# Antibody replacements against a DUF4406 domain-containing protein

The target is a bacterial DUF4406 domain-containing protein.

Target sequence: MKIYIAGKITKCLNFKAKFGAAEEKLCAEGHIVMNPAVLPGRFDFDDYMHICYAMIDVCDAVYFLDNWQDSRGAKLEMEYSIASGKMVLFEAMQAENLGNMMI

Starting antibody Fv, numbered sequentially along each chain: VH: QVQLQESGPGLVKPSETLSLTCSVSGGSIRFAKWTWIRQPPGKGLEWVGYIQSSGFTNYNPSLKSRITISVAPSKNHFSLELTSMTAADTAVYYCARREQRDGQYKEYWGQGTLVTVSS VL: DIVMTQSPVSLPVTPGEPASISCNSSQSLLRKNGRSGLDWYLQKPGQSPKLMIYLASRRTFGVPDRFSGSGSGTDFTLKISRVEAEDVGVYYCMQDLGGTWTFGPGTRVDIK

Predicted complex (target, then binder):
């Protein structure tokens, strides 16, 4: 599958390592991975969201790292993924009814 | 080929909990939306909810407080529990699998099982 | 809640002739990615429903090309260019906009 990785970047030590580790795992499982942690810095939040939504659009699924609920961007990507009919995957098991919380 | 089969009681007493299982053969339970749909006799289709193997769920808002959908990947099946059954819940219950890959959908349906709520 | 409506309720058809079924949604089904979250199902007599069309216009694998879906936003149409006897049954539209699903009430297609 084509999989986008979502997680906390802002105020996250080692976010590149966390995204890179998830990318390596998913690639080893035979997936094509879209890793937004490789995007250059110094763009504003809305610019990153616009780019990341386009990345999600071309993927089958979005893979949420265990810190995703601490990230404004990742929470918006959860809403977008559900509203776009994407498969939602988790690094760690999530509580029930999470999808019914959208919008 | 992926095949789905519903199993569970055909008769449930009012106020009791319905428990249904969908057994999956010929494919992995991963990377799909595992879905329950019901159809009252002579009426239209009603979506109950779905689960993904990761535990992500989405439920019909009108039934949400009574639904639990679970997946058991090691047994290659998923289940529905629907509490506080009434006559309005009498229906054929279908399980289905929706696959979404490369912008393409594939769906597989069970044959359905009639559940009657009767005193 | 999104309300789905279909017309006609019943559609008698003659084999070899075209048929058209309408589906309307109380809210736009246009997703943020520009695709419409609208699917079409056929339930043949005595059978489980089958997904025929998804994302408004895409045919499921194995669905004949005489079936086509069109529309965007709130108004959608399923067309059968040349009806065959095997096409009888109830056609349902379904919305999949925000992760919850809602079926329309159905359109019964029968041979005259």
């Amino acid at each position: 599958m084509k999989i986008y990785i979502a997680g906390k970047i802002t105020k996250c030590l080692n976010f590149k390592a966390k995204f890179g580790a998830a990318e390596e795992k998913l690639c080893a499982e035979g997936h094509i991975v879209m890793n937004p942690a490789v995007l250059p810095g110094r763009f504003d939040f809305d610019d990153y969201m616009h780019i990341c939504y386009a990345m999600i659009d071309v993927c089958d699924a979005v893979y949420f790292l265990d810190n995703w609920q601490d990230s404004r961007g990742a929470k918006l990507e959860m809403e977008y993924s559900i509203a776009s009919g994407k498969m939602v995957l988790f690094e760690a098991m999530q509580a029930e009814n999470l999808g019914n919380m959208m919008i | 080929q992926v095949q789905l089969q519903e199993s569970g009681p055909g008769l449930v007493k009012p106020s009791e909990t319905l428990s249904l299982t969908c057994s999956v053969s010929g494919g992995s339970i991963r990377f799909a939306k595992w879905t329950w749909i019901r159809q009252p006799p002579g009426k239209g289709l009603e979506w109950v909810g779905y689960i993904q193997s990761s535990g992500f769920t989405n439920y019909n808002p009108s039934l949400k407080s009574r639904i639990t959908i679970s997946v058991a990947p090691s047994k290659n099946h998923f289940s529905l529990e629907l509490t506080s059954m009434t006559a309005a819940d009498t229906a054929v219950y279908y399980c289905a699998r929706r696959e979404q890959r490369d912008g393409q959908y594939k769906e597989y349906w069970g044959q359905g099982t009639l559940v009657t709520v009767s005193s | 809640d999104i309300v789905m409506t279909q017309s006609p309720v019943s559609l008698p058809v003659t084999p070899g002739e075209p048929a058209s079924i309408s589906c309307n949604s109380s809210q736009s089904l246009l997703r943020k990615n520009g695709r419409s979250g609208l699917d079409w199902y056929l339930q043949k007599p005595g059978q489980s429903p089958k997904l025929m069309i998804y994302l408004a216009s895409r045919r499921t694998f194995g669905v004949p090309d005489r079936f086509s879906g069109s529309g965007s936003g709130t108004d959608f149409t399923l067309k059968i260019s040349r009806v065959e006897a095997e096409d009888v049954g109830v056609y349902y539209c379904m919305q999949d906009l925000g992760g919850t699903w809602t079926f329309g009430p159905g359109t019964r297609v029968d041979i005259k």

All structures and effects on binding described here are inferred by computation, and none is measured.

## Step 1: heavy Q52R / light G98S

Heavy Gln52, in CDR-H2, lies against target Met87 and Val88 and hydrogen-bonds to the Val88 backbone. Light Gly98, in CDR-L3, only grazes target Ile82 and Ala83. With arginine and serine in their respective places, the variant ranks worse, and the starting sequence remains the working design.

No reliable pose emerges, so the new contacts are unknown. Arginine may be too long for the glutamine's site, but either replacement could be responsible.

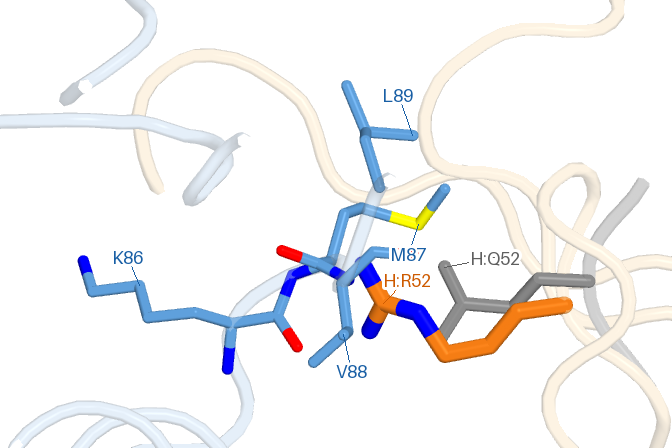
Heavy Q52R, with the variant overlaid on the earlier pose, showing the old side chain in gray, the new one in orange and target Lys86, Met87, Val88 and Leu89 in blue. In every panel, a dashed line is a polar contact in that particular model; the text counts only contacts that most of the models share.

## Step 2: light K32R

Arginine replaces light Lys32, a CDR-L1 residue that rests on target Tyr80. Predicted binding is improved, and this becomes the working design.

Light Arg32 keeps the contact with target Tyr80 and adds packing against Tyr53, a hydrogen bond to His50 and a salt bridge to Asp57. The charge is the same, so the gain probably comes from the flat guanidinium group, which can lie against aromatic rings while donating several hydrogen bonds.

The pose also shifts. Heavy Lys33 now reaches target Met87 and the Gly85 backbone, and the heavy Gly103 backbone bonds to target Asp60. Heavy Thr57 and Asn58 lose their contacts with target Gly99, and heavy Tyr59 loses its backbone bond to target Asn100.

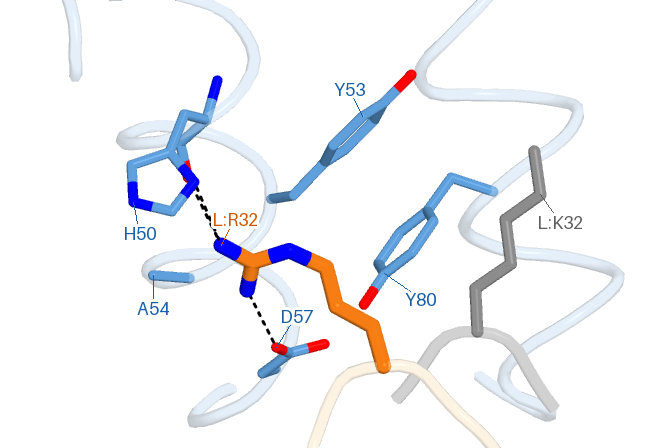
Light K32R beside target His50, Tyr53, Ala54, Asp57 and Tyr80.

## Step 3: heavy Q100N

Heavy Gln100, in CDR-H3, hydrogen-bonds to the backbone of target Gly85. Shortening it to asparagine reduces predicted binding, so glutamine stays.

The variant cannot be placed on the target with confidence. Asparagine offers the same amide one methylene closer to the main chain, and it may simply fall short of its partner.

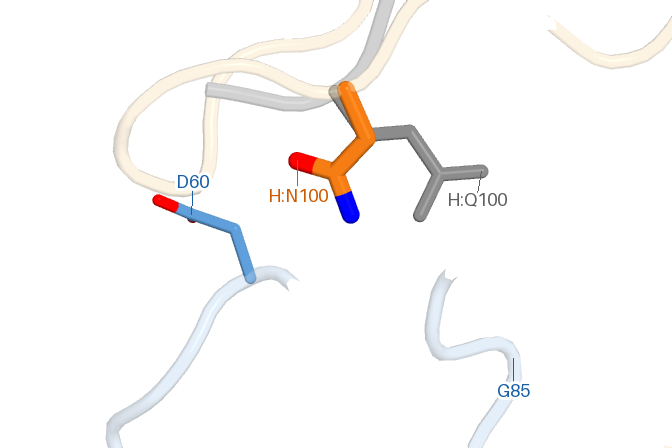
Heavy Q100N with target Asp60 and Gly85.

## Step 4: heavy I51S

Serine replaces heavy Ile51, which belongs to CDR-H2 but has no consistent contact with the target. Predicted binding is essentially unchanged, and the working design keeps isoleucine.

Serine finds no lasting partner either, which probably explains why the change in size and polarity matters so little.

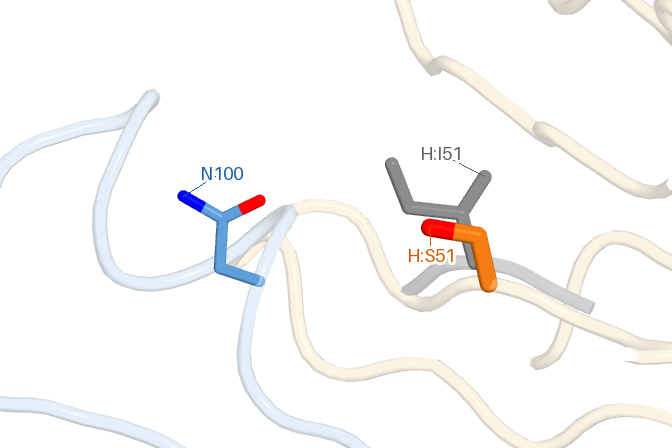
Heavy I51S with target Asn100.

## Step 5: heavy N58I / light L97G

Heavy Asn58, in CDR-H2, becomes isoleucine, and light Leu97, in CDR-L3, becomes glycine. The old residues merely brush target Ile82 and Ala83, respectively. The pair ranks far better, and both replacements are carried forward.

Heavy Ile58 settles against target Gly99 and Ile103, while light Gly97 remains marginal at Ala83. Heavy Phe56 also gains packing against target Gly99, and the heavy Tyr59 backbone regains its bond to target Asn100. A hydrophobic side chain meeting a nonpolar patch is a plausible explanation, though the glycine's share cannot be separated out.

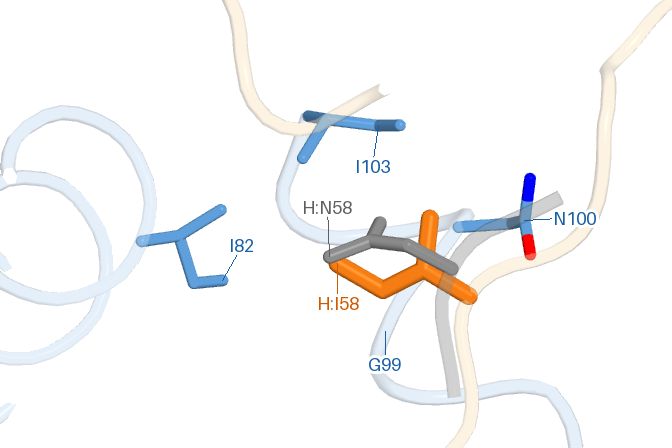
Heavy N58I beside target Ile82, Gly99, Asn100 and Ile103.

## Step 6: heavy I58T / light R31N

Threonine replaces heavy Ile58, which covers target Gly99 and Ile103. Asparagine replaces light Arg31, in CDR-L1, which leans on target Ser84 and bonds to its backbone. Predicted binding is greatly reduced, and neither replacement is kept.

Heavy Thr58 holds only Ile103, light Asn31 has no stable contact, and heavy Phe56 slips off target Leu98. Both new side chains are smaller, and the cost may come from thinner packing, the missing hydrogen bond or both.

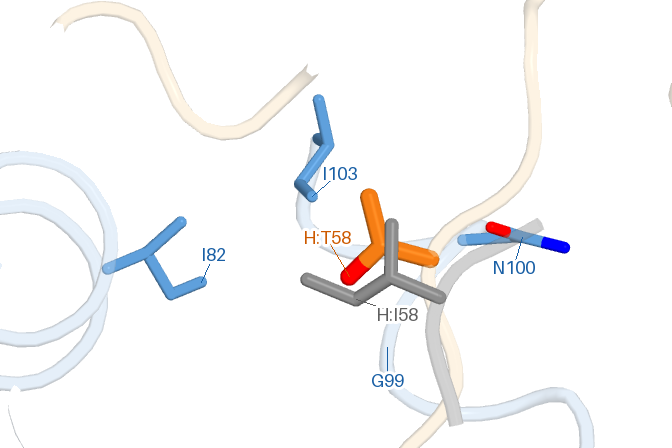
Heavy I58T beside target Ile82, Gly99, Asn100 and Ile103.

## Step 7: heavy K33E / heavy Q100I

Heavy Lys33, in CDR-H1, and heavy Gln100 both hydrogen-bond to the target Gly85 backbone, and the lysine also lies along Met87. Changing them to glutamate and isoleucine gives a variant that ranks worse and is set aside.

Heavy Glu33 scarcely reaches target Met87, and heavy Ile100 only skims target Met1 and Asp60. Neither side chain can donate a hydrogen bond to a backbone carbonyl. Leaving Gly85 without either donor while loosening the Met87 contact probably explains the result, although the two effects are not separated.

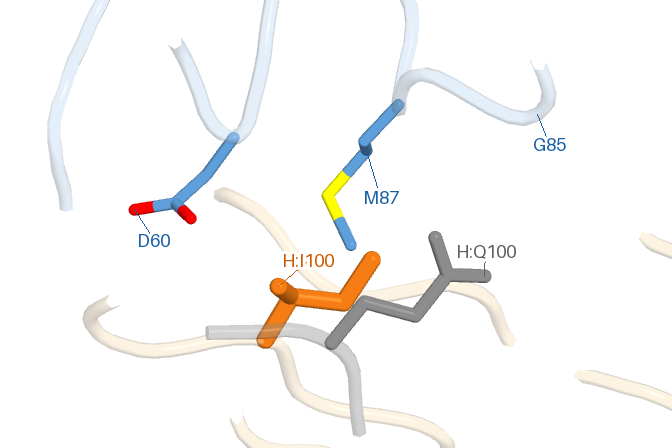
Heavy Q100I with target Asp60, Gly85 and Met87.

## Step 8: heavy Y59N / light R32V

Heavy Tyr59, in CDR-H2, hydrogen-bonds to target Glu96 and, through its backbone, to Asn100. Light Arg32 engages target His50, Tyr53, Asp57 and Tyr80. When they become asparagine and valine, the variant ranks far worse, and the working design stands.

Light Val32 retains only Tyr80, heavy Asn59 has faint contact with target Asn97 and Asn100, and heavy Thr57 loses a bond to the target Glu96 backbone. Valine lacks arginine's reach and charge, which likely matters, but the heavy-chain losses may count as well.

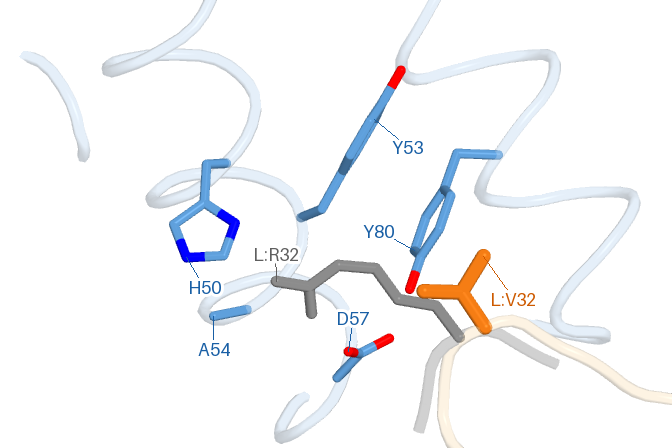
Light R32V beside target His50, Tyr53, Ala54, Asp57 and Tyr80.

## Step 9: heavy R101K

Lysine replaces heavy Arg101, a CDR-H3 residue resting against target Met1. The two versions rank about equally, so arginine remains.

The lysine gives up that packing and just grazes target Asp60. This suggests that the arginine's contact with the target's N-terminus contributes little.

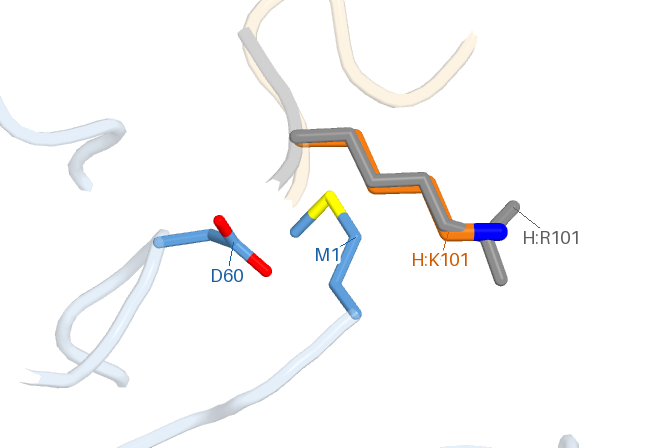
Heavy R101K with target Met1 and Asp60.

## Step 10: heavy G103D / light R32Q

Heavy Gly103, in CDR-H3 and lightly touching target Asp60, becomes aspartate. Light Arg32, with its contacts to target His50, Tyr53, Asp57 and Tyr80, becomes glutamine. Predicted binding is sharply reduced, and the pair is dropped.

Light Gln32 still lies against both tyrosines but loses the hydrogen bond and salt bridge. Heavy Asp103 hardly meets target Lys86, and heavy Thr57 again loses its bond to target Glu96. Packing alone seems insufficient at light position 32, though replacing a flexible glycine with an acid near target Asp60 could also be costly.

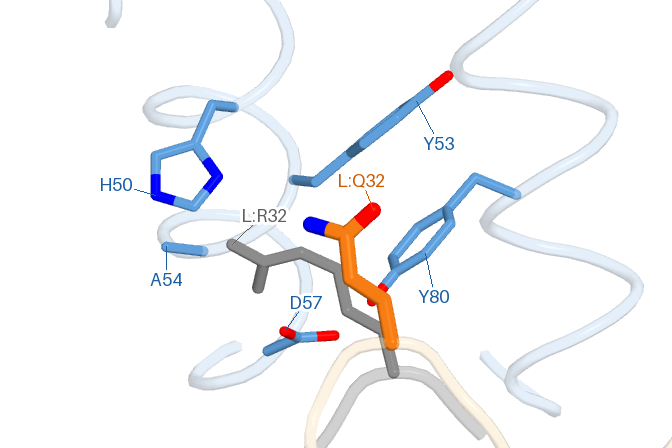
Light R32Q beside target His50, Tyr53, Ala54, Asp57 and Tyr80.

## Step 11: heavy K33F

Phenylalanine replaces heavy Lys33, which bonds to the target Gly85 backbone and lies along Met87. The variant ranks better and becomes the working design.

Heavy Phe33 keeps the Met87 contact without the hydrogen bond. Aromatic rings pair well with methionine, and a ring avoids the cost of partly burying a charge, which may outweigh the lost bond. Unlike in step 7, heavy Gln100 is still there to satisfy target Gly85.

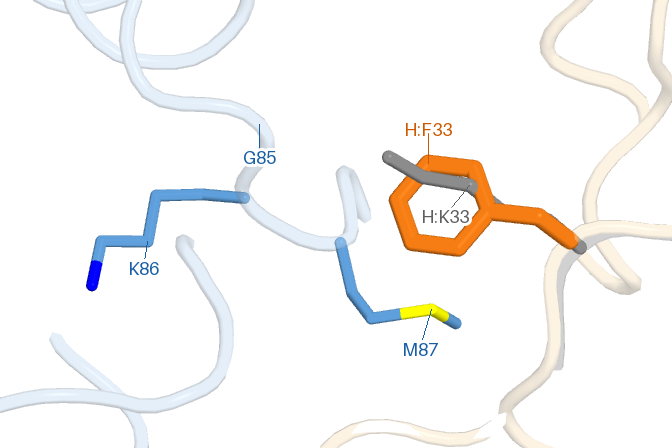
Heavy K33F with target Gly85, Lys86 and Met87.

## Step 12: heavy Q52P

Heavy Gln52, which sits against target Met87 and bonds to the Val88 backbone, becomes proline. This ranks far worse, and glutamine is retained.

Proline makes only glancing contact with Val88. The losses spread, as heavy Phe31 leaves target His31 and heavy Phe56 leaves target Val88 and Gly99. Proline cannot donate a hydrogen bond, and its ring probably also distorts CDR-H2.

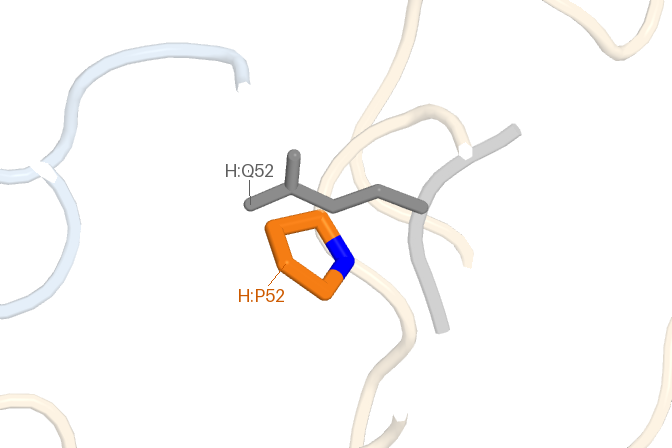
Heavy Q52P, with the old binder overlaid on the new pose and no target residue near enough to draw.

## Step 13: heavy R101K

Lysine again replaces heavy Arg101, which in the current working design only skims target Met1 and Asp60. Predicted binding is about the same, and the replacement is not adopted.

The lysine brushes Asp60, consistent with a peripheral position that accepts either basic residue. This model also lacks the salt bridge from light Arg32 to target Asp57, and the contacts do not explain why that carries no clear cost.

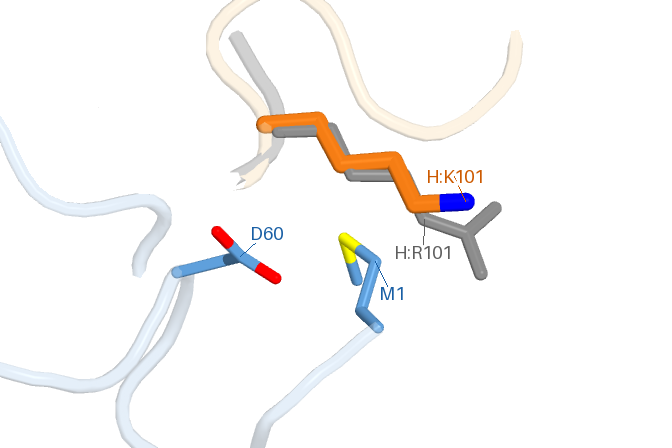
Heavy R101K beside target Met1 and Asp60.

## Step 14: heavy A32G

Heavy Ala32, in CDR-H1, has slight contact with target Met87. Trimming it to glycine leaves the ranking essentially level, so alanine stays.

Glycine touches Met87 just as lightly, suggesting that the methyl group adds little to the interface.

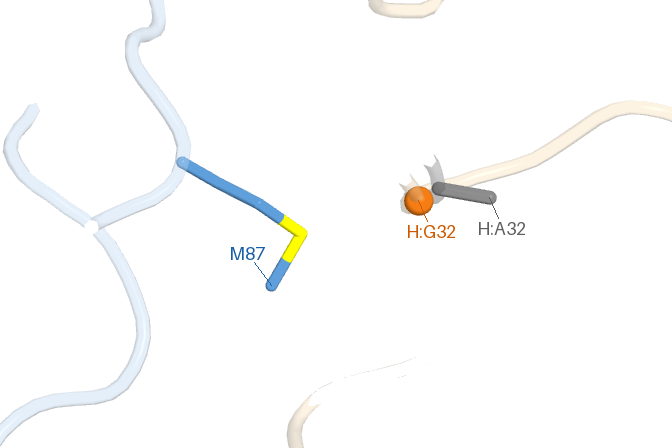
Heavy A32G with target Met87.

## Step 15: heavy Q104K

Lysine replaces heavy Gln104, a CDR-H3 residue without a steady partner on the target. There is no appreciable change in predicted binding, and the working design keeps glutamine.

The lysine forms no persistent contact either, so its charge probably stays in solvent.

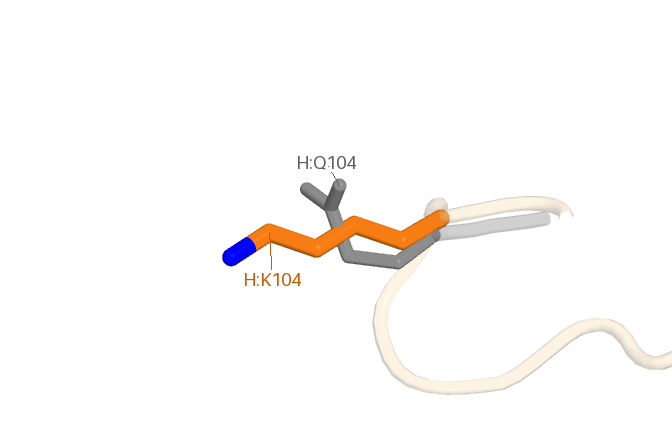
Heavy Q104K, with no target residue close enough to show.

## Step 16: heavy Q52E

Glutamate, similar in shape but negatively charged, replaces heavy Gln52 at its site against target Met87 and the Val88 backbone. Predicted binding is reduced, and glutamine stays.

Both the packing and a backbone hydrogen bond persist in the model, so the contacts alone do not explain the drop. A likely cost is stripping water from a carboxylate that gains no salt bridge. Together with the arginine and proline variants, this points to a preference for a neutral amide.

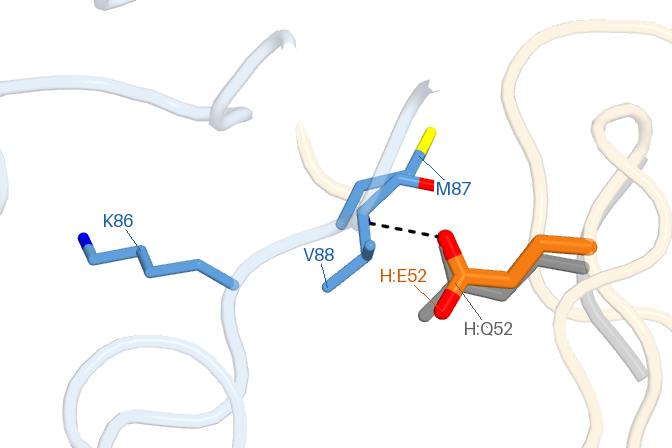
Heavy Q52E with target Lys86, Met87 and Val88.

## Step 17: heavy F56I

Heavy Phe56, in CDR-H2, nestles among target Met78, Ile82, Val88, Phe90, Leu98 and Gly99. With isoleucine there, the variant ranks far worse and is not kept.

Heavy Ile56 reaches only Val88, Phe90 and Leu98. Heavy Ile58 also loses target Gly99 and Ile103, and heavy Asp102 loses its salt bridge to target Lys2. New contacts from heavy Gln52, Ser54 and Tyr59 to target Lys86, Phe90 and Asn100, respectively, do not compensate. The smaller, branched side chain probably underfills this hydrophobic pocket and unsettles its neighbors.

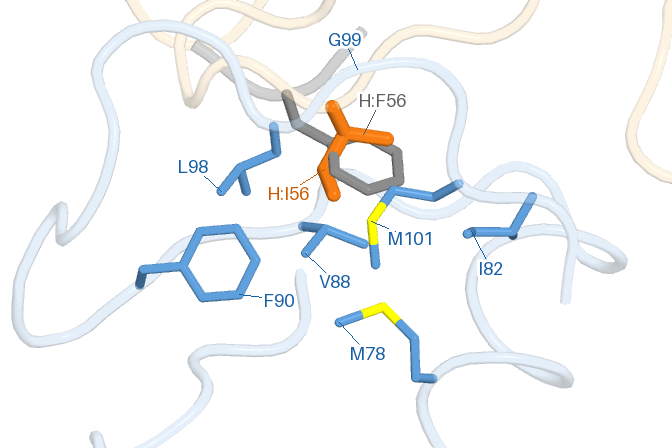
Heavy F56I among target Met78, Ile82, Val88, Phe90, Leu98, Gly99 and Met101.

## The final design

The best design is the one from step 11, carrying heavy K33F/N58I and light K32R/L97G. It ranks far better than the start, and its interface is predicted with confidence.

Final sequence: VH: QVQLQESGPGLVKPSETLSLTCSVSGGSIRFAFWTWIRQPPGKGLEWVGYIQSSGFTIYNPSLKSRITISVAPSKNHFSLELTSMTAADTAVYYCARREQRDGQYKEYWGQGTLVTVSS VL: DIVMTQSPVSLPVTPGEPASISCNSSQSLLRRNGRSGLDWYLQKPGQSPKLMIYLASRRTFGVPDRFSGSGSGTDFTLKISRVEAEDVGVYYCMQDGGGTWTFGPGTRVDIK

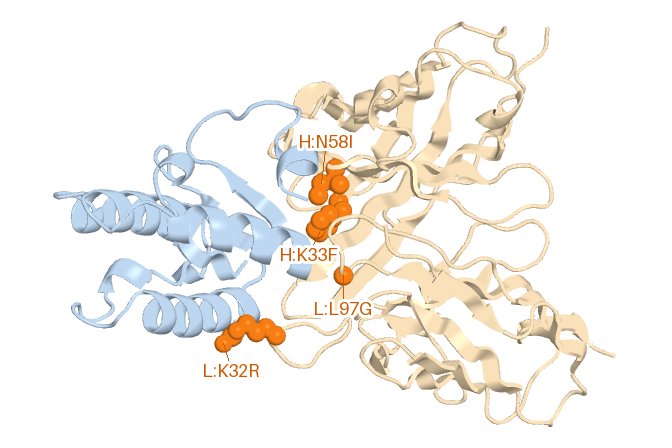
The whole final complex, with the target in pale blue, the binder in pale orange and the side chains that differ from the start as orange spheres.

## What this target wants from a binder

The predictions favor hydrophobic packing on and around the target strand from Met87 to Phe90. That means an aromatic ring at heavy 56 to fill the pocket beside Val88, phenylalanine at heavy 33 against Met87, and probably isoleucine at heavy 58 against Gly99 and Ile103, although its gain is seen only together with light Gly97. Heavy Phe31 and Ser54 also contact this strand but are untested.

For polar contacts, they favor glutamine at heavy 52 and 100, reaching the target backbone at Val88 and Gly85. Arginine suits light 32, where it meets target His50, Tyr53, Asp57 and Tyr80. Light Arg31 may help at target Ser84, though the evidence comes from a paired replacement.

The models argue against proline or charge at heavy 52, shorter side chains at heavy 56 and 100, and probably neutral residues at light 32. The replacements tried at heavy 32, 51, 101 and 104, at or beyond the edge of the interface, leave predicted binding essentially unchanged.